Side-chain edits in a nanobody against a bacterial four-helix bundle protein

The site on this bacterial four-helix bundle protein poses a mixed chemical problem. Acidic and basic side chains lie close together on its helices and N-terminal loop, with nonpolar patches beside them. A binder has to cover this surface while compensating the polar groups for the water it displaces.

The target sequence is: MAKIERFEDIDAWQKGRELTKIIYKLTAQGDIAKDFALKDQLRRASISIMANIAEGFEREGNKEFKQFLAMAKGSVGELKSHLYVALDSSRMSQQDFNQLMGLANETSRLIAGFLRYLKDSDHKGSKFK

The starting nanobody (VHH) sequence is: EVQLVESGGGLVQPGGSLRLSCAASGFSFDDYSMSWVRQAPGKGLEWVATIRAYSGSTDYVDSVKGRFTISRDNAKKSLYLQMNSLRAEDTAVYYCALGMYIDGMVGYRGQGTLVTVSS

This is the structural model for those sequences.
């Protein structure tokens, strides 16, 4: 199994980065750019996904890493909820909603897989590096 | 839409060599680590090799170290696996996979290319 040497190696982080790029692009223009509260909520949630994954990795303990991965997964859930608000308020097209929701779901799946890996490592007495 | 298309598989005698290719599209290839995984007949998926996006560093499963070389060409959006000194136990369908292999987390892979090592 390949070793994760830095947080940029983590697929969930890279997917979260992709998601954040699109969130910033889409919220910089159109009607959503004028909705400062919703724009801020979308941007904060997407940044928190990346930040929590990176911080969890840098703390180097499996228990701490699992806690930060759980917070990152929670931030994905928060983002998905805001996407519905953006869609229902006509701030976001159905096409953009589908794209972002797909990326969010994939990010959540990757975080969940990593959490399962870390839980299995704890049962075997291993520590994630 | 992520697309990964493997090619270069075939029938080869033990001790022979084969080069697998993977053409990638629909994502920022340069930003992602890439992996090869394989599935032998009647068995589960086995991680073979990974090449990291930024460092370019590589890792291999012990059974292929010294025989297989993973490489990438970011300009061509392509991933490669050079397989030398092939053995019967290398017989498998080989898949190009996006990302680092983590147990249970191969989300994007191609259709695979069959490698048969037989006398």
């Amino acid at each position: 199994m390949a070793k994760i040497e830095r947080f940029e190696d983590i697929d969930a982080w890279q997917k979260g980065r992709e998601l954040t790029k699109i969130i910033y692009k889409l919220t910089a223009q159109g009607d959503i750019a004028k909705d400062f509260a919703l724009k801020d909520q979308l941007r904060r949630a997407s940044i928190s996904i990346m930040a929590n994954i990176a911080e969890g990795f840098e703390r180097e303990g499996n228990k701490e890493f699992k806690q930060f991965l759980a917070m990152a997964k929670g931030s994905v859930g928060e983002l998905k909820s805001h996407l519905y608000v953006a869609l229902d308020s006509s701030r976001m097209s159905q096409q953009d909603f589908n794209q972002l929701m797909g990326l969010a779901n994939e990010t959540s799946r990757l975080i969940a897989g990593f959490l399962r890996y870390l839980k299995d490592s704890d049962h075997k007495g291993s520590k994630f590096k | 839409e992520v697309q990964l298309v493997e090619s270069g598989g075939g029938l080869v005698q033990p001790g022979g060599s084969l080069r697998l290719s993977c053409a990638a599209s629909g994502f920022s290839f340069d930003d992602y680590s890439m992996s090869w995984v394989r599935q032998a007949p009647g068995k589960g998926l086995e991680w073979v090799a990974t090449i990291r996006a930024y460092s370019g560093s590589t890792d291999y499963v012990d059974s292929v170290k010294g025989r297989f070389t993973i490489s990438r060409d970011n300009a061509k959006k392509s991933l490669y696996l050079q397989m030398n000194s092939l053995r019967a136990e290398d017989t498998a369908v080989y898949y190009c996979a996006l990302g680092m292999y983590i147990d249970g987390m191969v989300g994007y892979r191609g259709q695979g290319t069959l490698v048969t090592v037989s006398s």

All structures and outcomes here come from a computational model, and real binding may differ. Residues are numbered sequentially along each chain, not by an antibody scheme. Every edit is in the binder, whose three binding loops are CDR1, CDR2 and CDR3. Each variant is made from and compared with the working design, the best one so far, which is initially the starting nanobody.

Y54→K in CDR2, with M100→L and M105→Q in CDR3, is expected to lower affinity for the target sharply. In the working design, Y54 lies against target R6 and E8 and hydrogen-bonds to Q14 and R17. Binder M100 rests on target A2, I4 and D9, while binder M105 covers target R109, L110 and G113. The variant cannot be placed reliably, and no single edit can be blamed.

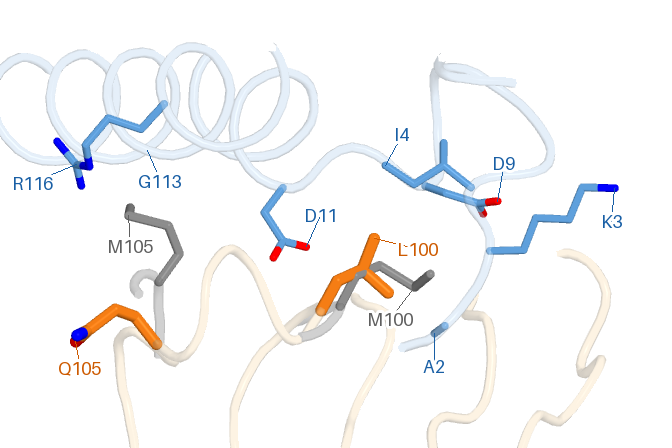
M100→L and M105→Q are overlaid on the earlier pose near target A2, I4, D9 and G113, with old side chains gray, new ones orange and target residues blue. These views use one predicted model apiece and draw its polar contacts as dashes; the description keeps to bonds found in a majority of the models.

Our calculations indicate that Y54→R alone strongly disfavors complex formation. No dependable bound structure emerges. Arginine can donate hydrogen bonds, but it probably cannot reproduce the fit of the tyrosine ring against target R6 and E8, and it brings a positive charge toward target R17.

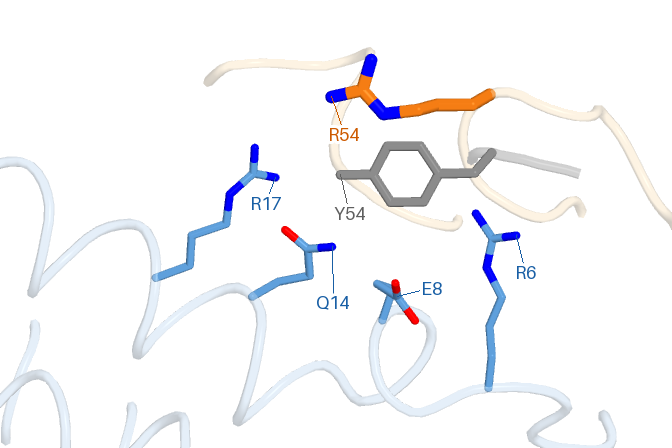
Y54→R is overlaid on the earlier pose beside target R6, E8, Q14 and R17.

Predicted binding is impaired under S33→N in CDR1 combined with L98→R and M100→L in CDR3. Beforehand, S33 only grazes target D9 and L98 only grazes target D11, whereas M100 is well seated on the target's N-terminal loop. The new arrangement is uncertain, so the three effects cannot be separated.

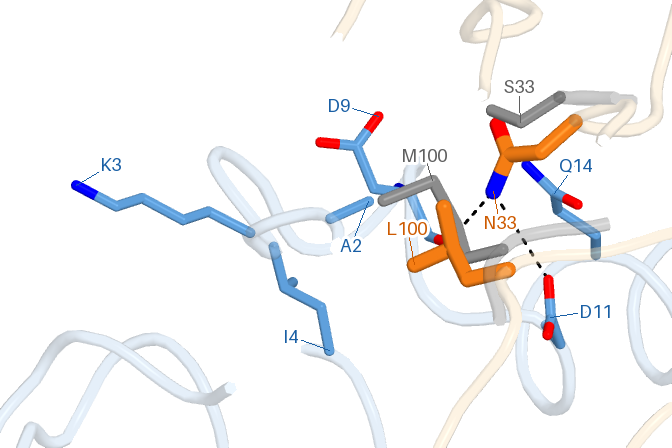
M100→L and S33→N are shown with target A2, I4, D9, D11 and Q14.

D31→Y in CDR1, with I102→L and M105→Y in CDR3, is expected to lower affinity greatly. D31 forms salt bridges with target R17 and K21, and I102 sits against the rings of target F114 and Y117. The variant, which has no reliable pose, removes that charge and reshapes two nonpolar contacts. Any of these changes could contribute.

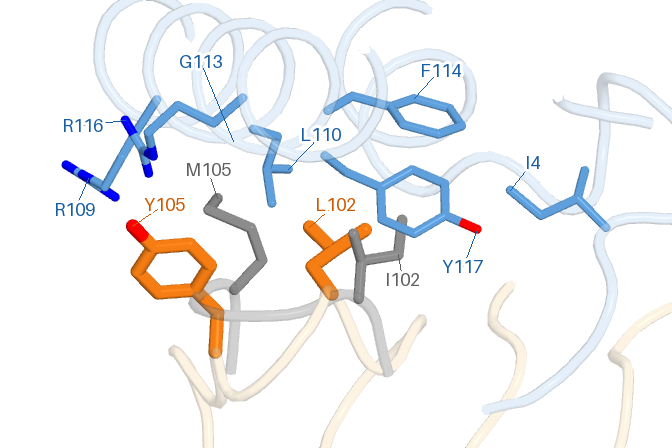
M105→Y and I102→L are overlaid on the earlier pose near target R109, L110, G113, F114 and Y117.

The calculations indicate that Y54→S, M100→L and the CDR3 edit Y101→G together strongly disfavor the complex. Y101 makes only marginal contact with target M1, although glycine could loosen the binder loop. Serine keeps a hydroxyl at position 54 but lacks the reach and surface of the ring. With no trustworthy geometry for the variant, both explanations remain tentative.

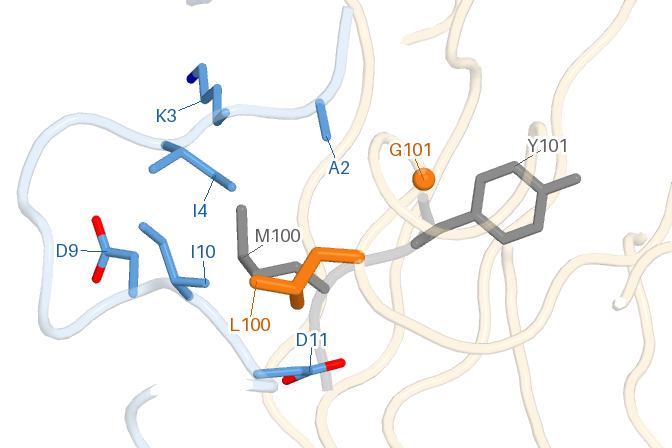
M100→L and Y101→G are shown with target A2, I4, D9 and D11.

Modelled binding is impaired under M105→T. The long, flexible methionine extends over target R109, L110 and G113. A short, branched threonine probably covers less of this helix, though the model does not settle on a placement.

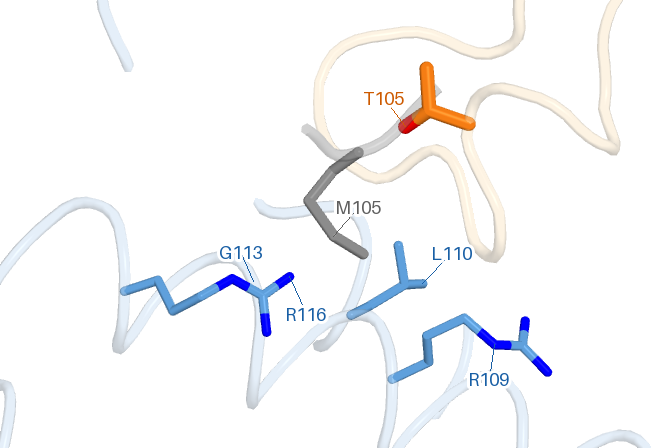
M105→T is overlaid on the earlier pose beside target R109, L110, G113 and R116.

D31→M is expected to lower affinity markedly. The salt bridges to target R17 and K21 are no longer possible, and the binding mode becomes uncertain. These basic side chains likely need a polar partner, which methionine does not supply.

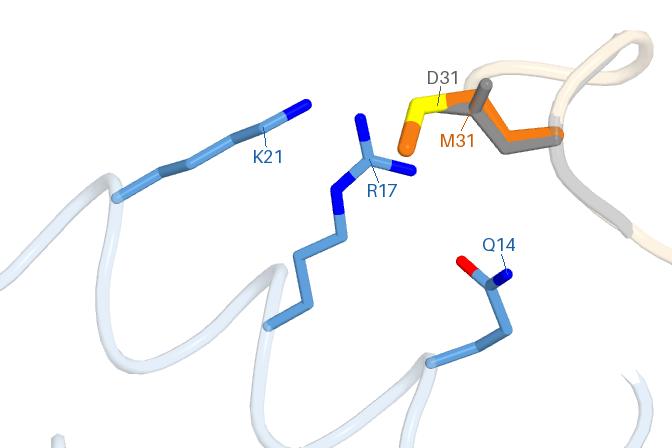
D31→M is overlaid on the earlier pose beside target Q14, R17 and K21.

Our calculations indicate that R52→N in CDR2 heavily disfavors association. R52 pairs with target E5 and D9 and hydrogen-bonds to the backbone of target K3. Asparagine yields no well-defined complex, plausibly because it has neither the length nor the charge to engage this acidic patch.

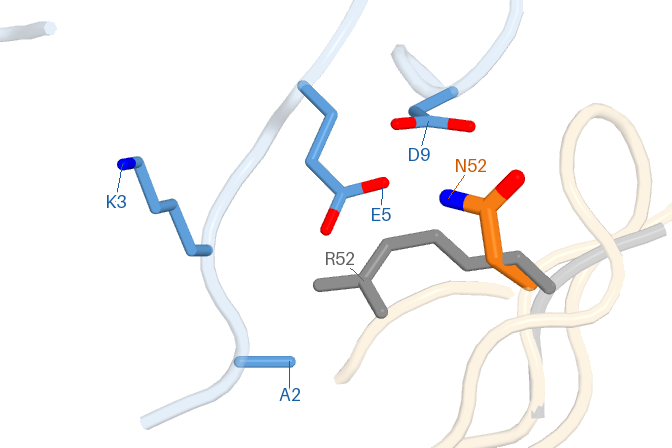
R52→N is overlaid on the earlier pose beside target A2, K3, E5 and D9.

Predicted binding is improved under S33→N alone. Where serine scarcely reaches target D9, asparagine hydrogen-bonds to that residue's backbone and to target D11 and Q14, with a further backbone hydrogen bond to Q14. Binder Y32 also gains contact with target K15. The amide, both a donor and an acceptor, appears well matched to this polar cluster. The earlier loss alongside L98→R and M100→L therefore points to one or both of those edits. S33→N enters the working design.

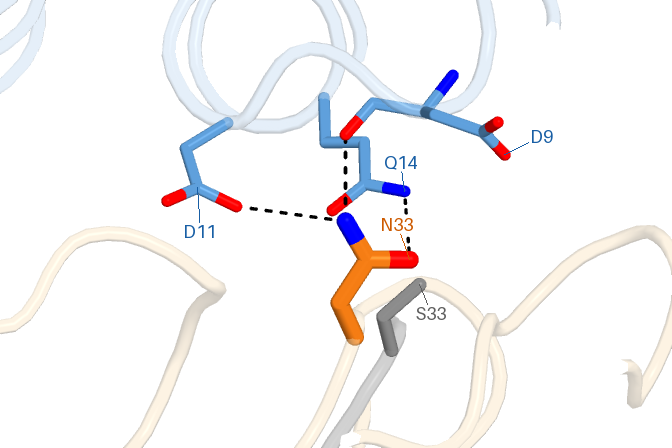
S33→N is shown with target D9, D11 and Q14.

M100→N is expected to lower affinity substantially. Methionine lies across target A2, I4 and D9 and makes a backbone hydrogen bond to target D11. The variant has no convincing placement, which suggests that a short polar amide is a poor cover for this partly nonpolar surface.

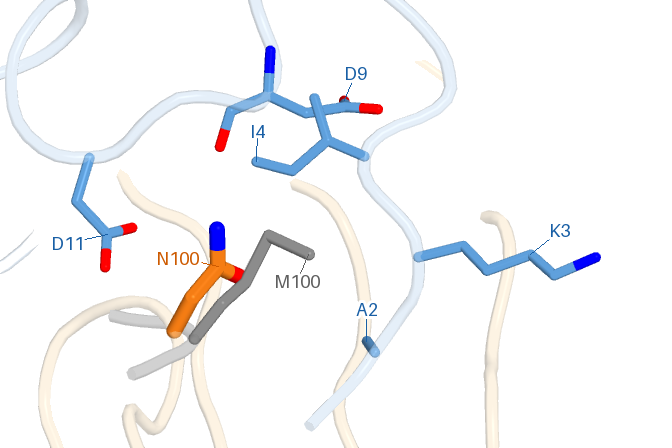
M100→N is overlaid on the earlier pose beside target A2, I4, D9 and D11.

The calculations indicate that R52→V strongly disfavors complex formation. Valine can replace neither the salt bridges to target E5 and D9 nor the hydrogen bond to target K3, and its position is unresolved. Since polar and nonpolar replacements both fare badly, arginine's reach and charge seem to be what matters.

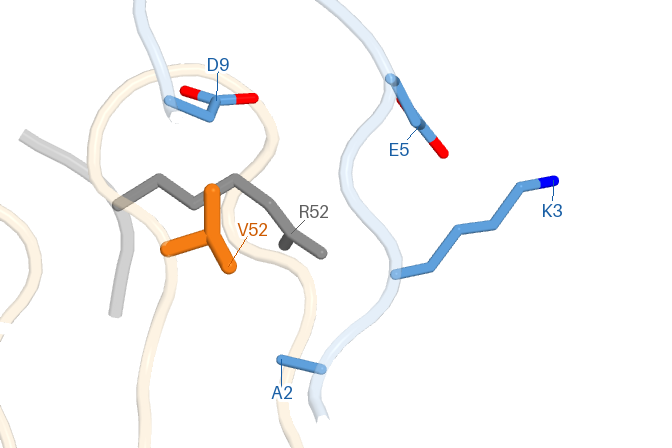
R52→V is shown with target A2, K3, E5 and D9.

Computed binding is improved under V106→S in CDR3. Valine only brushes target R109, serine makes no persistent target contact, and binder M105 loses its packing against target R109. These contacts do not explain the gain. V106→S joins S33→N in the working design.

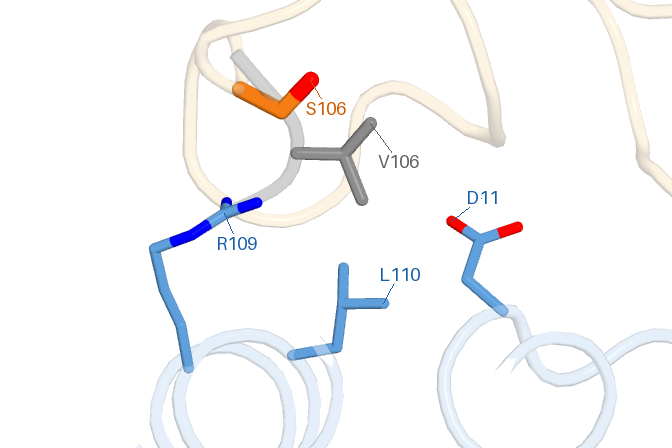
V106→S is shown with target D11, R109 and L110.

Y54→D is expected to lower affinity severely. The tyrosine now lies against target E8 and W13 and hydrogen-bonds to target R17. Aspartate could in principle pair with that arginine, yet no reliable complex results. Losses with both charge signs suggest that the missing aromatic ring is the common cause.

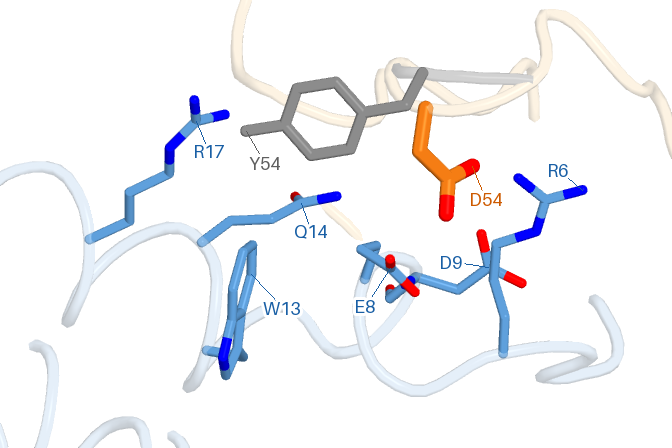
Y54→D is overlaid on the earlier pose beside target E8, W13, Q14 and R17.

Our calculations indicate that Y108→R in CDR3 is roughly neutral toward complex formation. Tyrosine rests on target E106 and hydrogen-bonds to it, whereas arginine finds no lasting partner. The contacts do not show why this loss is tolerated. The working design keeps Y108.

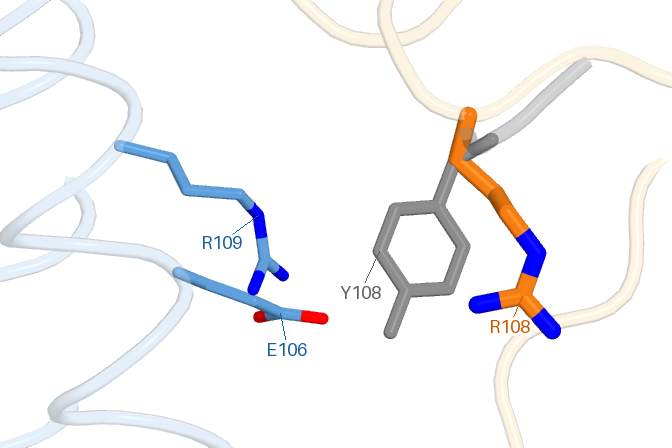
Y108→R is shown with target E106 and R109.

Predicted binding is greatly impaired under N33→Y. The edit removes the amide that links target D9, D11 and Q14, and leaves the pose in doubt. Tyrosine is probably too bulky for a space that accommodates serine or asparagine.

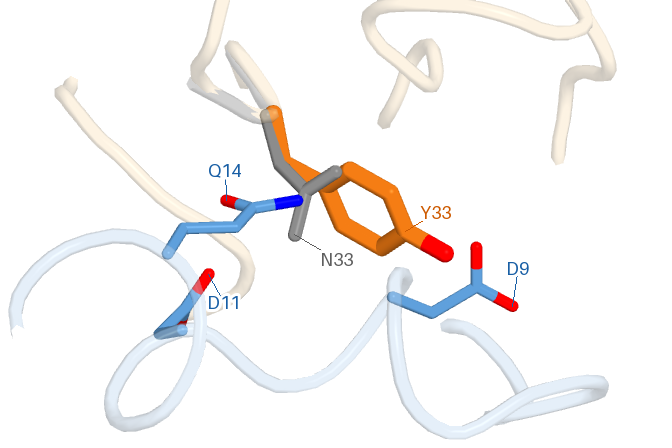
N33→Y is overlaid on the earlier pose beside target D9, D11 and Q14.

D31→Q, with L98→H and G107→L in CDR3, is expected to raise affinity greatly. Q31 trades the salt bridges with target R17 and K21 for a hydrogen bond to R17, so a negative charge is not essential in this setting. H98 meets target L110, where leucine had no stable contact. L107 spreads over target E106, R109 and L110, whereas glycine hardly reached R109. Fuller coverage of this helix is a plausible cause, but no edit is tested alone. All three are carried forward.

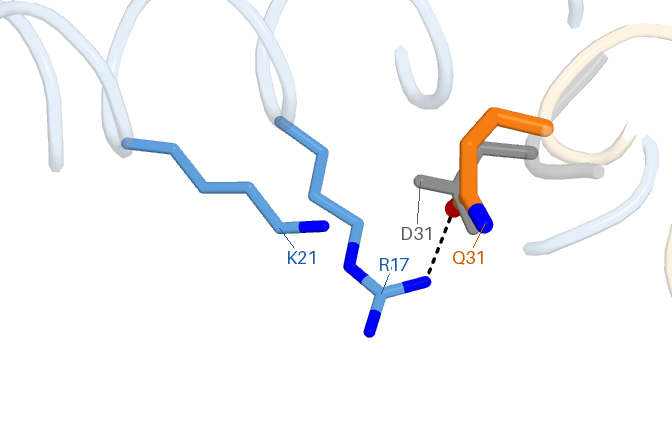
D31→Q is shown with target R17 and K21.

The calculations indicate that Y108→V strongly disfavors the complex. In the current working design, tyrosine hydrogen-bonds to target K15 as well as E106, while valine only skims target E106 and R109. Binder H98 also loses target L110, and binder L107 loses target E106 and R109. A large side chain at 108 may support this neighboring packing. The tolerated arginine is large too, although it was assessed before H98 and L107 were present.

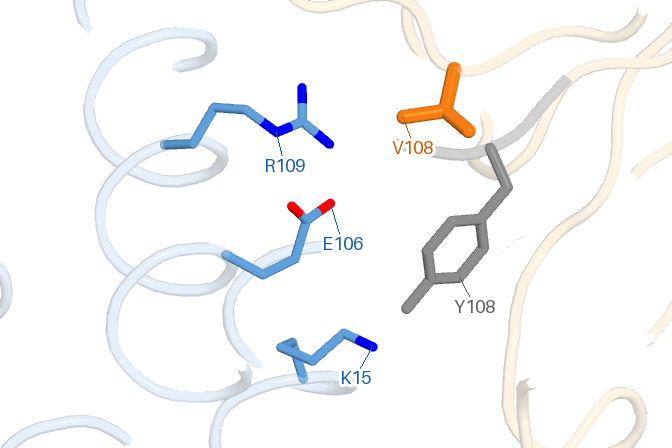
Y108→V is shown with target K15, E106 and R109.

Modelled binding is essentially preserved under D59→M in CDR2. Aspartate contacts target A2 and hydrogen-bonds to the backbone of target K3. Methionine instead lies against both, while binder R52 loses its packing on target D9. The gains and losses may roughly cancel, and the working design retains D59.

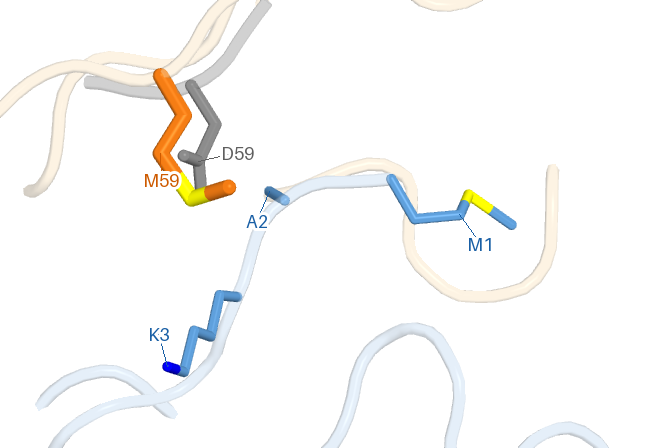
D59→M is shown with target M1, A2 and K3.

The best design overall carries D31→Q, S33→N, L98→H, V106→S and G107→L. It is predicted to bind far better than the starting nanobody, and its interface is modelled with confidence.

Its sequence is: EVQLVESGGGLVQPGGSLRLSCAASGFSFDQYNMSWVRQAPGKGLEWVATIRAYSGSTDYVDSVKGRFTISRDNAKKSLYLQMNSLRAEDTAVYYCAHGMYIDGMSLYRGQGTLVTVSS

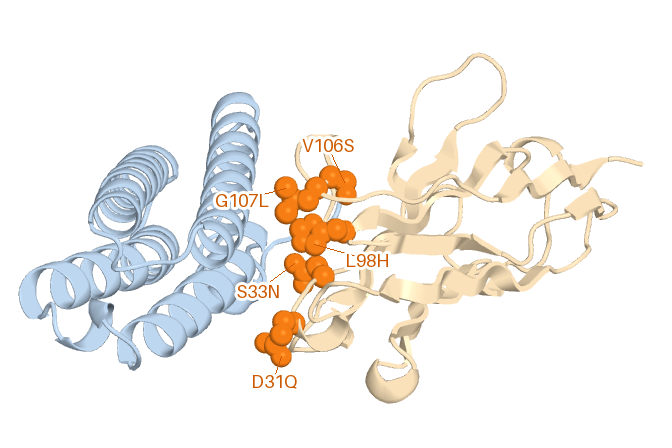
The whole final complex is shown with the target pale blue, the binder pale orange and the side chains that differ from the start as orange spheres.

Along the target's N-terminal loop and the adjoining helix, the predictions favor a long cation at binder position 52 for target D9, and methionine at 100 over target A2 and I4. They favor tyrosine at 54 against target E8, W13 and R17, and a compact amide at 33 for target D9, D11 and Q14. Position 31 appears to need a polar partner for target R17, with or without a negative charge.

On the target's C-terminal helix, the favored design packs broadly. Binder I102 meets target F114 and Y117, while binder H98 and L107, supported only as part of a combined change, cover target L110 and its surroundings. Binder Y108 links target K15 and E106. Serine is preferred to valine at binder position 106, and position 59 accepts either aspartate or methionine. The predictions argue against shortening R52, removing the ring at 54, or placing a bulky ring at 33, a nonpolar side chain at 31, a short polar one at 100, or a short branched one at 105 or 108.